Interviewer: We're looking at a nanobody against peptidyl-tRNA hydrolase from Bacillales, an enzyme that frees tRNA from stray peptides. I'd like to start with the surface it covers, so here are both chains.
Target sequence: MDIKQYLLVNKEVELSPGKLAVQTAHTAARFERAVAKGIYPPLFSTDSYEAWVSGEEKKIAVRASQKQMEKLEAEGWICVRDNGHTEVEAGTLTVVISPPLSPEELPGWLKRLQLYK
Starting nanobody: QVQLQESGGGSVQAGGSLKLSCAASGRTDRILIMGWFRQAPGQDREFVATITLAGRTFYADSVKGRFTISRDNAKNTGYLQMNSLKPEDTAVYYCAAIKDFNAGYAGDFDYWGQGTQVTVSS
What does that surface look like?

Designer: It's a mixed patch. One part is greasy: the target's I39, Y40, P41, P42 and L43. Beside it sits a basic cluster, R30, R33, K37 and R81. Along another edge, E73 and E75 flank A74, whose backbone is open to hydrogen bonds. In the starting model, the binder's CDR2 runs along A74, its I33 and F58 cover the greasy part, and its CDR3 lies towards the basic cluster. Numbers simply count along each chain, and both chains have an R30, so I'll say whose I mean. Structures and outcomes here are all computed: each effect is an interface score from a structure prediction model, and no experiment has confirmed any of them.

Interviewer: The first step is N102H/F109N, both in CDR3. Is that something I'd regret ordering, binding-wise?

Designer: In the start, N102 makes a backbone hydrogen bond to the target's R30, and F109 rests against I39. You shouldn't regret it: predicted binding improves, and both substitutions are carried forward. H102 now lies against the target's R81, and N109 hydrogen-bonds to R30. The whole pose shifts too, with I98 and F37 of the binder now reaching I39. One plausible reason is that a polar N109 suits the basic cluster better than phenylalanine did, but the two changes can't be separated.

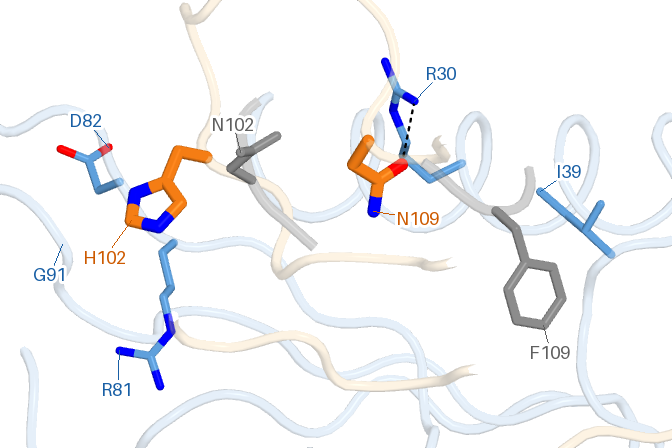
N102H/F109N, with the old side chains in gray, the new ones in orange and the target's R30, I39, R81, D82 and G91 in blue. Dashes in these pictures mark polar contacts in a single prediction; only those that persist from model to model count as bonds in the text.

Interviewer: Next, I33P/A103V. Should I prioritize it when choosing which binders to make?

Designer: I33, in CDR1, touches the target's P41 and G76. A103, in CDR3, sits against H26, pairs backbone to backbone with R81 and makes a backbone hydrogen bond to N83. I'd deprioritize the pair, since binding is predicted to fall; the best design so far stays as it was. P33 keeps P41 but loses G76, while V103 keeps every contact A103 had. That small loss hardly explains the result, and the pair doesn't show which substitution is at fault.

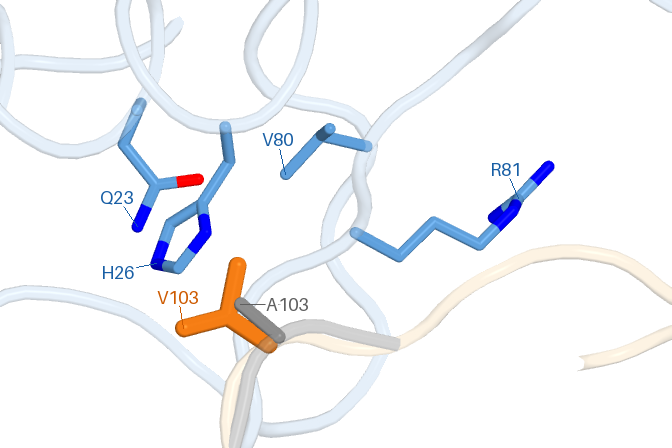
A103V, beside the target's Q23, H26, V80 and R81.

Interviewer: Then R56L, in CDR2. How would it change the interaction with the target?

Designer: R56 only grazes the target's E75. The swap is expected to strengthen the interaction, so R56L joins the best design so far. L56 makes fuller contact with E75. That's a little surprising, because arginine has the charge to pair with a glutamate. Perhaps leucine gains by resting on the nonpolar part of that side chain, but that's only an inference.

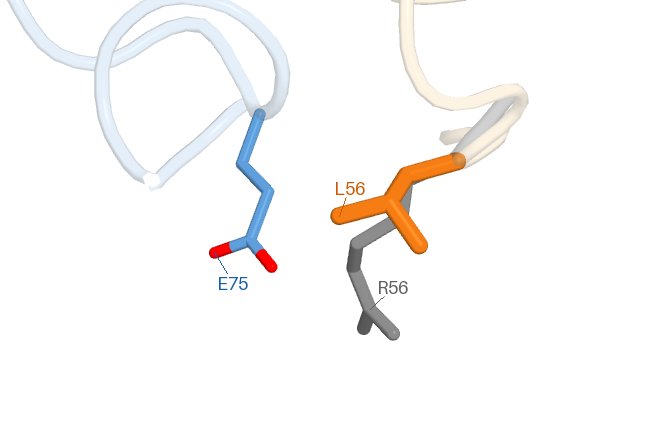
R56L, beside the target's E75.

Interviewer: T50D/D108N is next. Does it raise, lower or preserve binding?

Designer: T50 has no steady contact with the target. D108, in CDR3, forms salt bridges with three of its basic residues, R30, R33 and K37. The prediction is that the pair lowers binding, and by a lot, so neither substitution is kept. The model no longer places the binder reliably, which leaves no new contacts to read. Asparagine carries no charge, so losing those salt bridges is a likely factor, though T50D could share the blame.

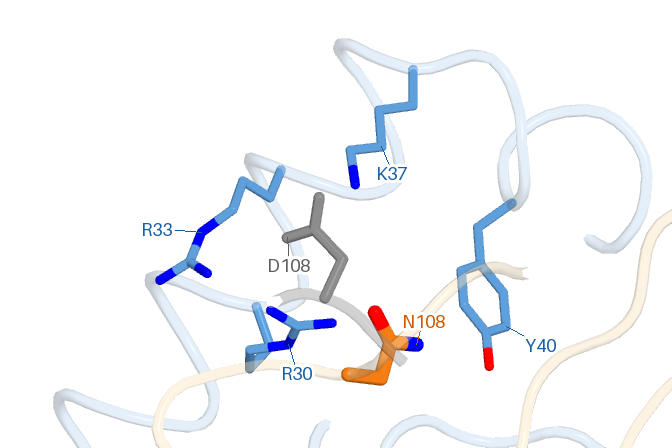
D108N, laid onto the earlier design's pose, with the target's R30, R33, K37 and Y40.

Interviewer: Now I33D by itself. Is that variant going to bind the target worse?

Designer: In the best design so far, I33 lies against the target's Y40 and G76. Yes, much worse by prediction, and I33 stays. Again there's no dependable pose. The likely reason is that a charged aspartate is a poor replacement for a greasy side chain facing Y40.

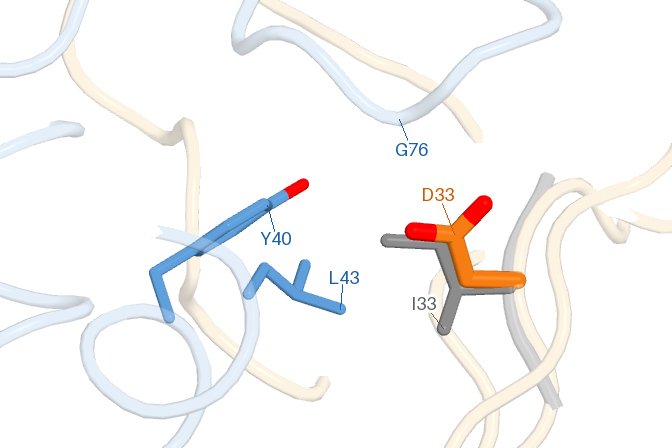
I33D, laid onto the earlier design's pose, with the target's Y40, L43 and G76.

Interviewer: What about A54V/F58W, both in CDR2? Should they go into the affinity-maturation round?

Designer: A54 pairs backbone to backbone with the target's A74 and also touches E75, while F58 sits on L43. They're optional: predicted binding is about unchanged, and the best design so far stands. V54 still touches A74 and E75, but the backbone pairing there is lost, both its own and that of neighboring L53. W58 moves to P42. Gains and losses may be offsetting each other, which a paired change can't reveal.

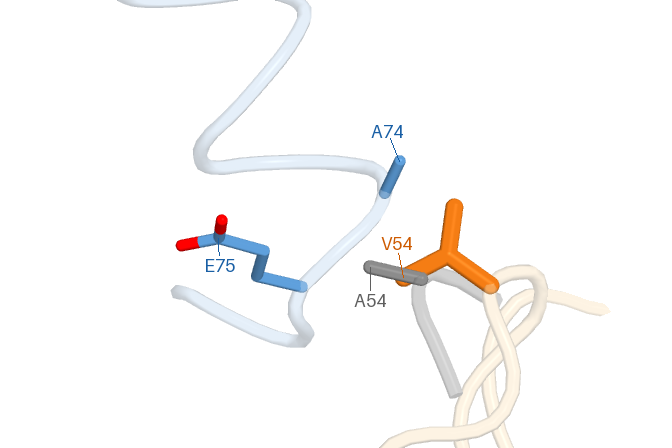
A54V, beside the target's A74 and E75.

Interviewer: I33N/T52K comes next. Would I regret ordering that one?

Designer: I33 covers Y40 and G76. T52, in CDR2, hydrogen-bonds through its side chain to the backbone of the target's A74 and rests on E75. You probably would, as binding is predicted to get far worse; both original residues stay. The model finds no trustworthy pose. Asparagine, like aspartate, is polar where the surface is greasy, so it's a reasonable suspect, but T52K is tangled up in the same result.

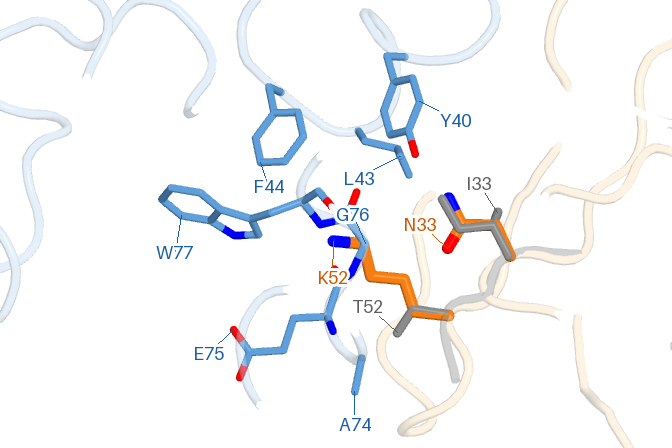
I33N/T52K, laid onto the earlier design's pose, with the target's Y40, L43, F44, A74, E75, G76 and W77.

Interviewer: And G104L, in CDR3? Is it one to prioritize?

Designer: G104 makes only light contact with the target's H26 and N83. I'd put it low on the list, because binding is predicted to drop, and G104 is retained. L104 does settle against N83, and D100 gains contact with R81, but A103 loses H26. More contact at the mutated position hasn't helped, and the contacts don't clearly say why.

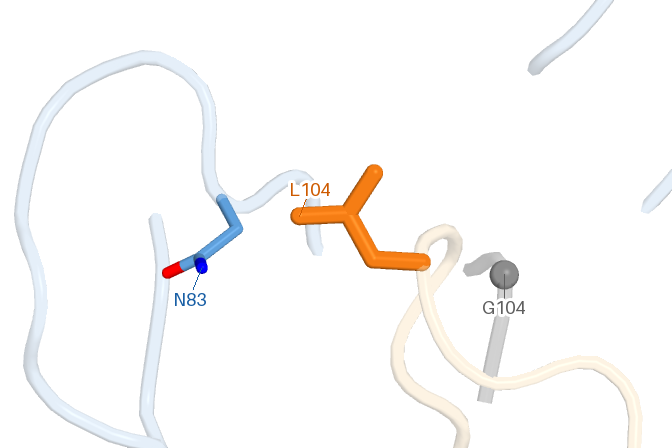
G104L, beside the target's N83.

Interviewer: F58Y, then. How would that change the interaction?

Designer: F58 sits on the target's L43. It likely wouldn't change it; the prediction comes out about level, so the best design so far keeps F58. Y58 touches both P42 and L43. Tyrosine is still a large aromatic ring, which probably explains why the spot accepts it.

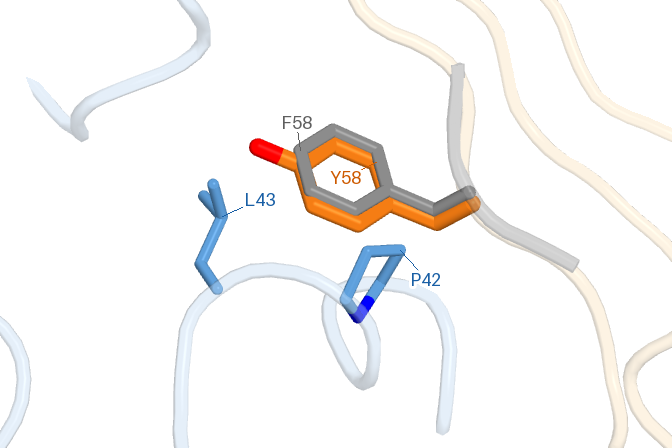
F58Y, beside the target's P42 and L43.

Interviewer: Does I33V/A54M raise, lower or preserve binding?

Designer: I33 rests on Y40 and G76, and A54 pairs with the backbone of A74 and touches E75. The pair is predicted to lower binding, and it isn't adopted. M54 keeps all of A54's contacts, whereas V33 loses Y40 and only brushes G76. Valine is greasy but smaller than isoleucine, so it may fall short of Y40. Still, A54M was never tested alone.

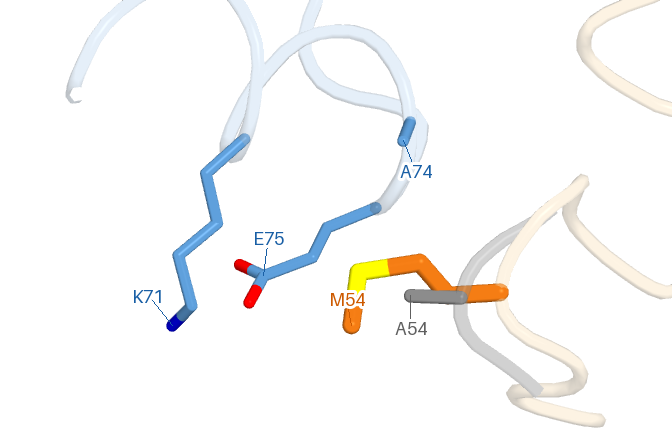
A54M, beside the target's K71, A74 and E75.

Interviewer: How about T50S? Would that variant bind worse?

Designer: T50 has no steady contact with the target. No, about equally well, according to the prediction, and T50 remains. S50 lightly touches P41, and D100 gains contact with R81. Serine is small and uncharged like threonine, so a small effect is unsurprising.

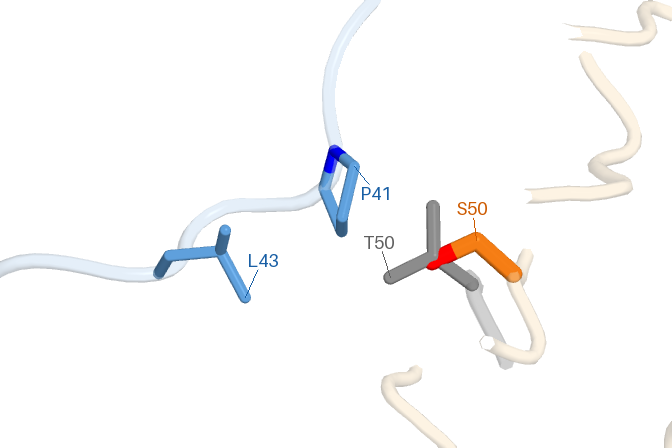
T50S, beside the target's P41 and L43.

Interviewer: D100N is next, in CDR3. Does it belong in the affinity-maturation round?

Designer: D100 forms a salt bridge with the target's R81, although it also sits near E73, which has the same charge. No; the substitution seems to undermine predicted binding, so D100 is kept. N100 hydrogen-bonds to E73 and touches C79, but the salt bridge is gone. D108 also loses R30 and R33. The missing negative charge opposite R81 probably outweighs any relief near E73.

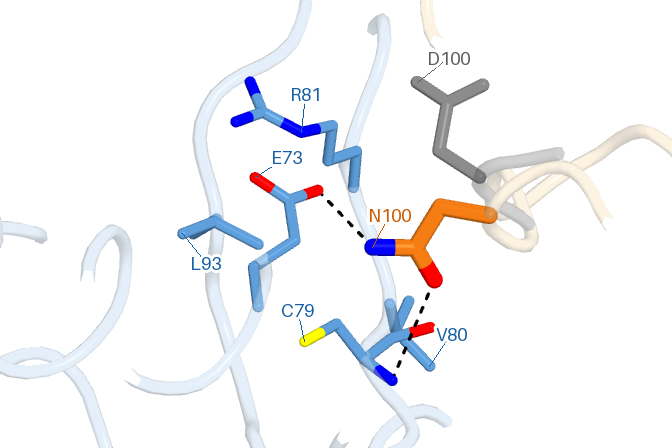
D100N, beside the target's E73, C79, V80, R81 and L93.

Interviewer: Would I regret F101L?

Designer: F101, in CDR3, touches the target's H26, R30 and V80 and pairs backbone to backbone with R81. Not really: predicted binding is about the same, and the best design so far keeps F101. L101 holds on to R30 and the R81 pairing but gives up H26 and V80. D108 loses R30 and R33 here as well. Leucine is still greasy, and the preserved backbone pairing may help it pass.

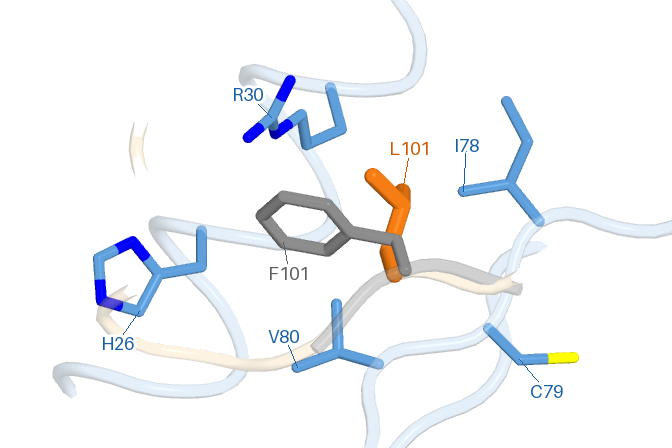
F101L, beside the target's H26, R30, I78, C79 and V80.

Interviewer: Should L32Q/T52V get priority?

Designer: L32, in CDR1, lies on the target's E73, and T52 hydrogen-bonds to the backbone of A74 while touching E75. No, leave it aside; binding is predicted to fall sharply, and both residues stay. Q32 gains hydrogen bonds to the backbone of E73 and W77, yet that doesn't rescue the pair. V52 touches E75 and G76, but its side chain can't hydrogen-bond, so losing the link to A74 may be part of the cost.

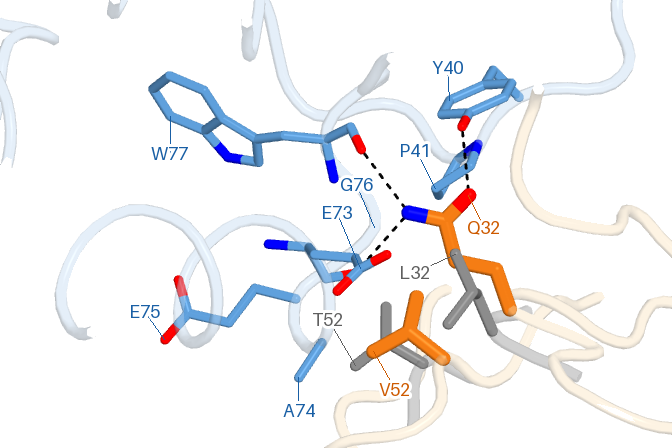
L32Q/T52V, beside the target's Y40, P41, E73, A74, E75, G76 and W77.

Interviewer: And T52N/L56F? How would that pair change things?

Designer: T52 has the same roles as before, and L56 rests on E75. It would weaken the interaction severely, by prediction, so neither is taken up. With no reliable pose, the contacts can't say why. Asparagine can hydrogen-bond in principle, so polarity alone isn't an answer, and the two effects remain mixed.

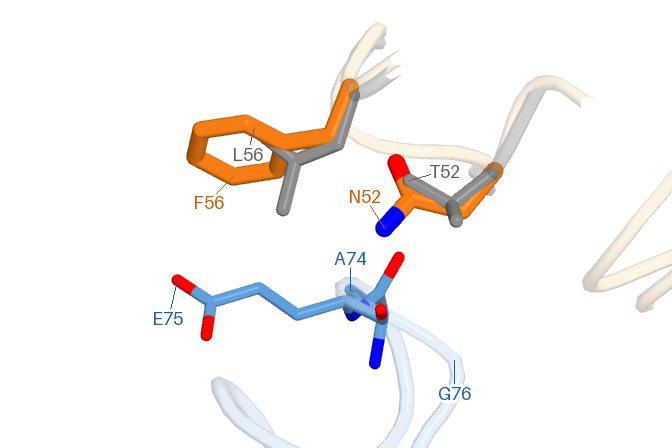
T52N/L56F, laid onto the earlier design's pose, with the target's A74, E75 and G76.

Interviewer: I98P, in CDR3: raise, lower or preserve?

Designer: I98 sits against the target's I39. It's predicted to lower binding drastically, and I98 is kept. The model loses any dependable pose. Proline is smaller and stiffens the backbone, so either the contact with I39 or the shape of the loop may suffer.

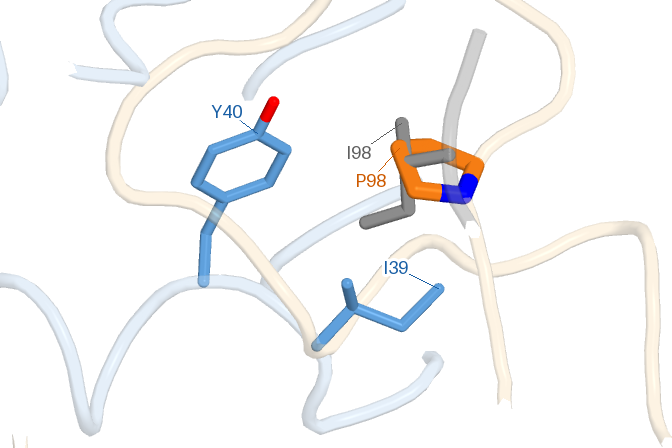
I98P, laid onto the earlier design's pose, with the target's I39 and Y40.

Interviewer: Then L32I/G104P. Is that variant going to bind worse?

Designer: L32 lies on E73, and G104 lightly touches H26 and N83. No, about equally well by prediction, so the best design so far is unchanged. I32 still covers E73. P104 makes a backbone hydrogen bond to N83 and touches H85, while D108 loses its salt bridge with R30. Isoleucine is as greasy as leucine, which fits a mild result, though the pair could hide opposing effects.

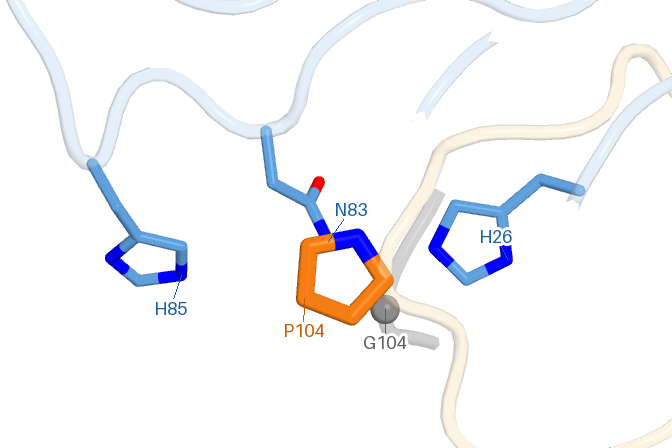
G104P, beside the target's H26, N83 and H85.

Interviewer: So which design comes out on top?

Designer: The start plus N102H, F109N and R56L. It's predicted to bind far better than the start, with moderate confidence in the modelled interface.
Best design overall: QVQLQESGGGSVQAGGSLKLSCAASGRTDRILIMGWFRQAPGQDREFVATITLAGLTFYADSVKGRFTISRDNAKNTGYLQMNSLKPEDTAVYYCAAIKDFHAGYAGDNDYWGQGTQVTVSS

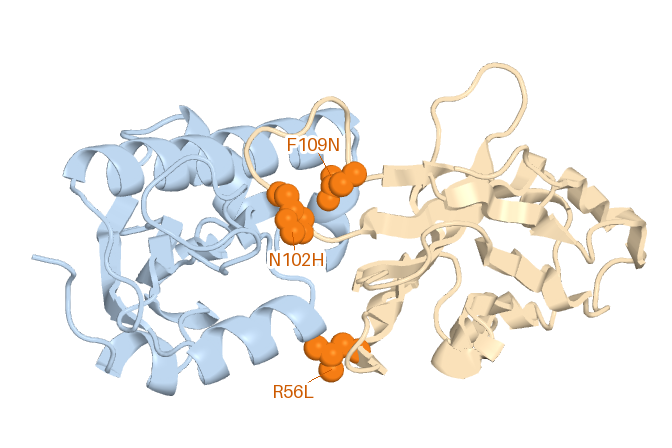
The whole complex, with the target in pale blue, the binder in pale orange and the side chains that differ from the start as orange spheres.

Interviewer: What does this target want from a binder, then?

Designer: The predictions favor matching each part of the patch. Facing Y40 and G76, position 33 wants a greasy side chain, and isoleucine beats everything tried; aspartate alone is very costly. Position 98, against I39, should stay isoleucine rather than proline. Position 58 needs a large aromatic, and phenylalanine or tyrosine will do.

Opposite the basic cluster, keep negative charge. D100 facing R81 is supported by a substitution made alone; D108 facing R30, R33 and K37 is probable, since its only test came with T50D. H102 and N109 are favored together.

Along the A74 edge, keep T52. Every pair that replaces it does far worse, though it's never changed alone. Leucine at 56 is preferred to arginine over E75, and position 32 accepts leucine or, in a pair, isoleucine. Position 50 tolerates serine, and 101 tolerates leucine. At 104, avoid leucine; proline passes only in a pair. Above all, don't count contacts: several variants gain some and are still predicted to bind worse.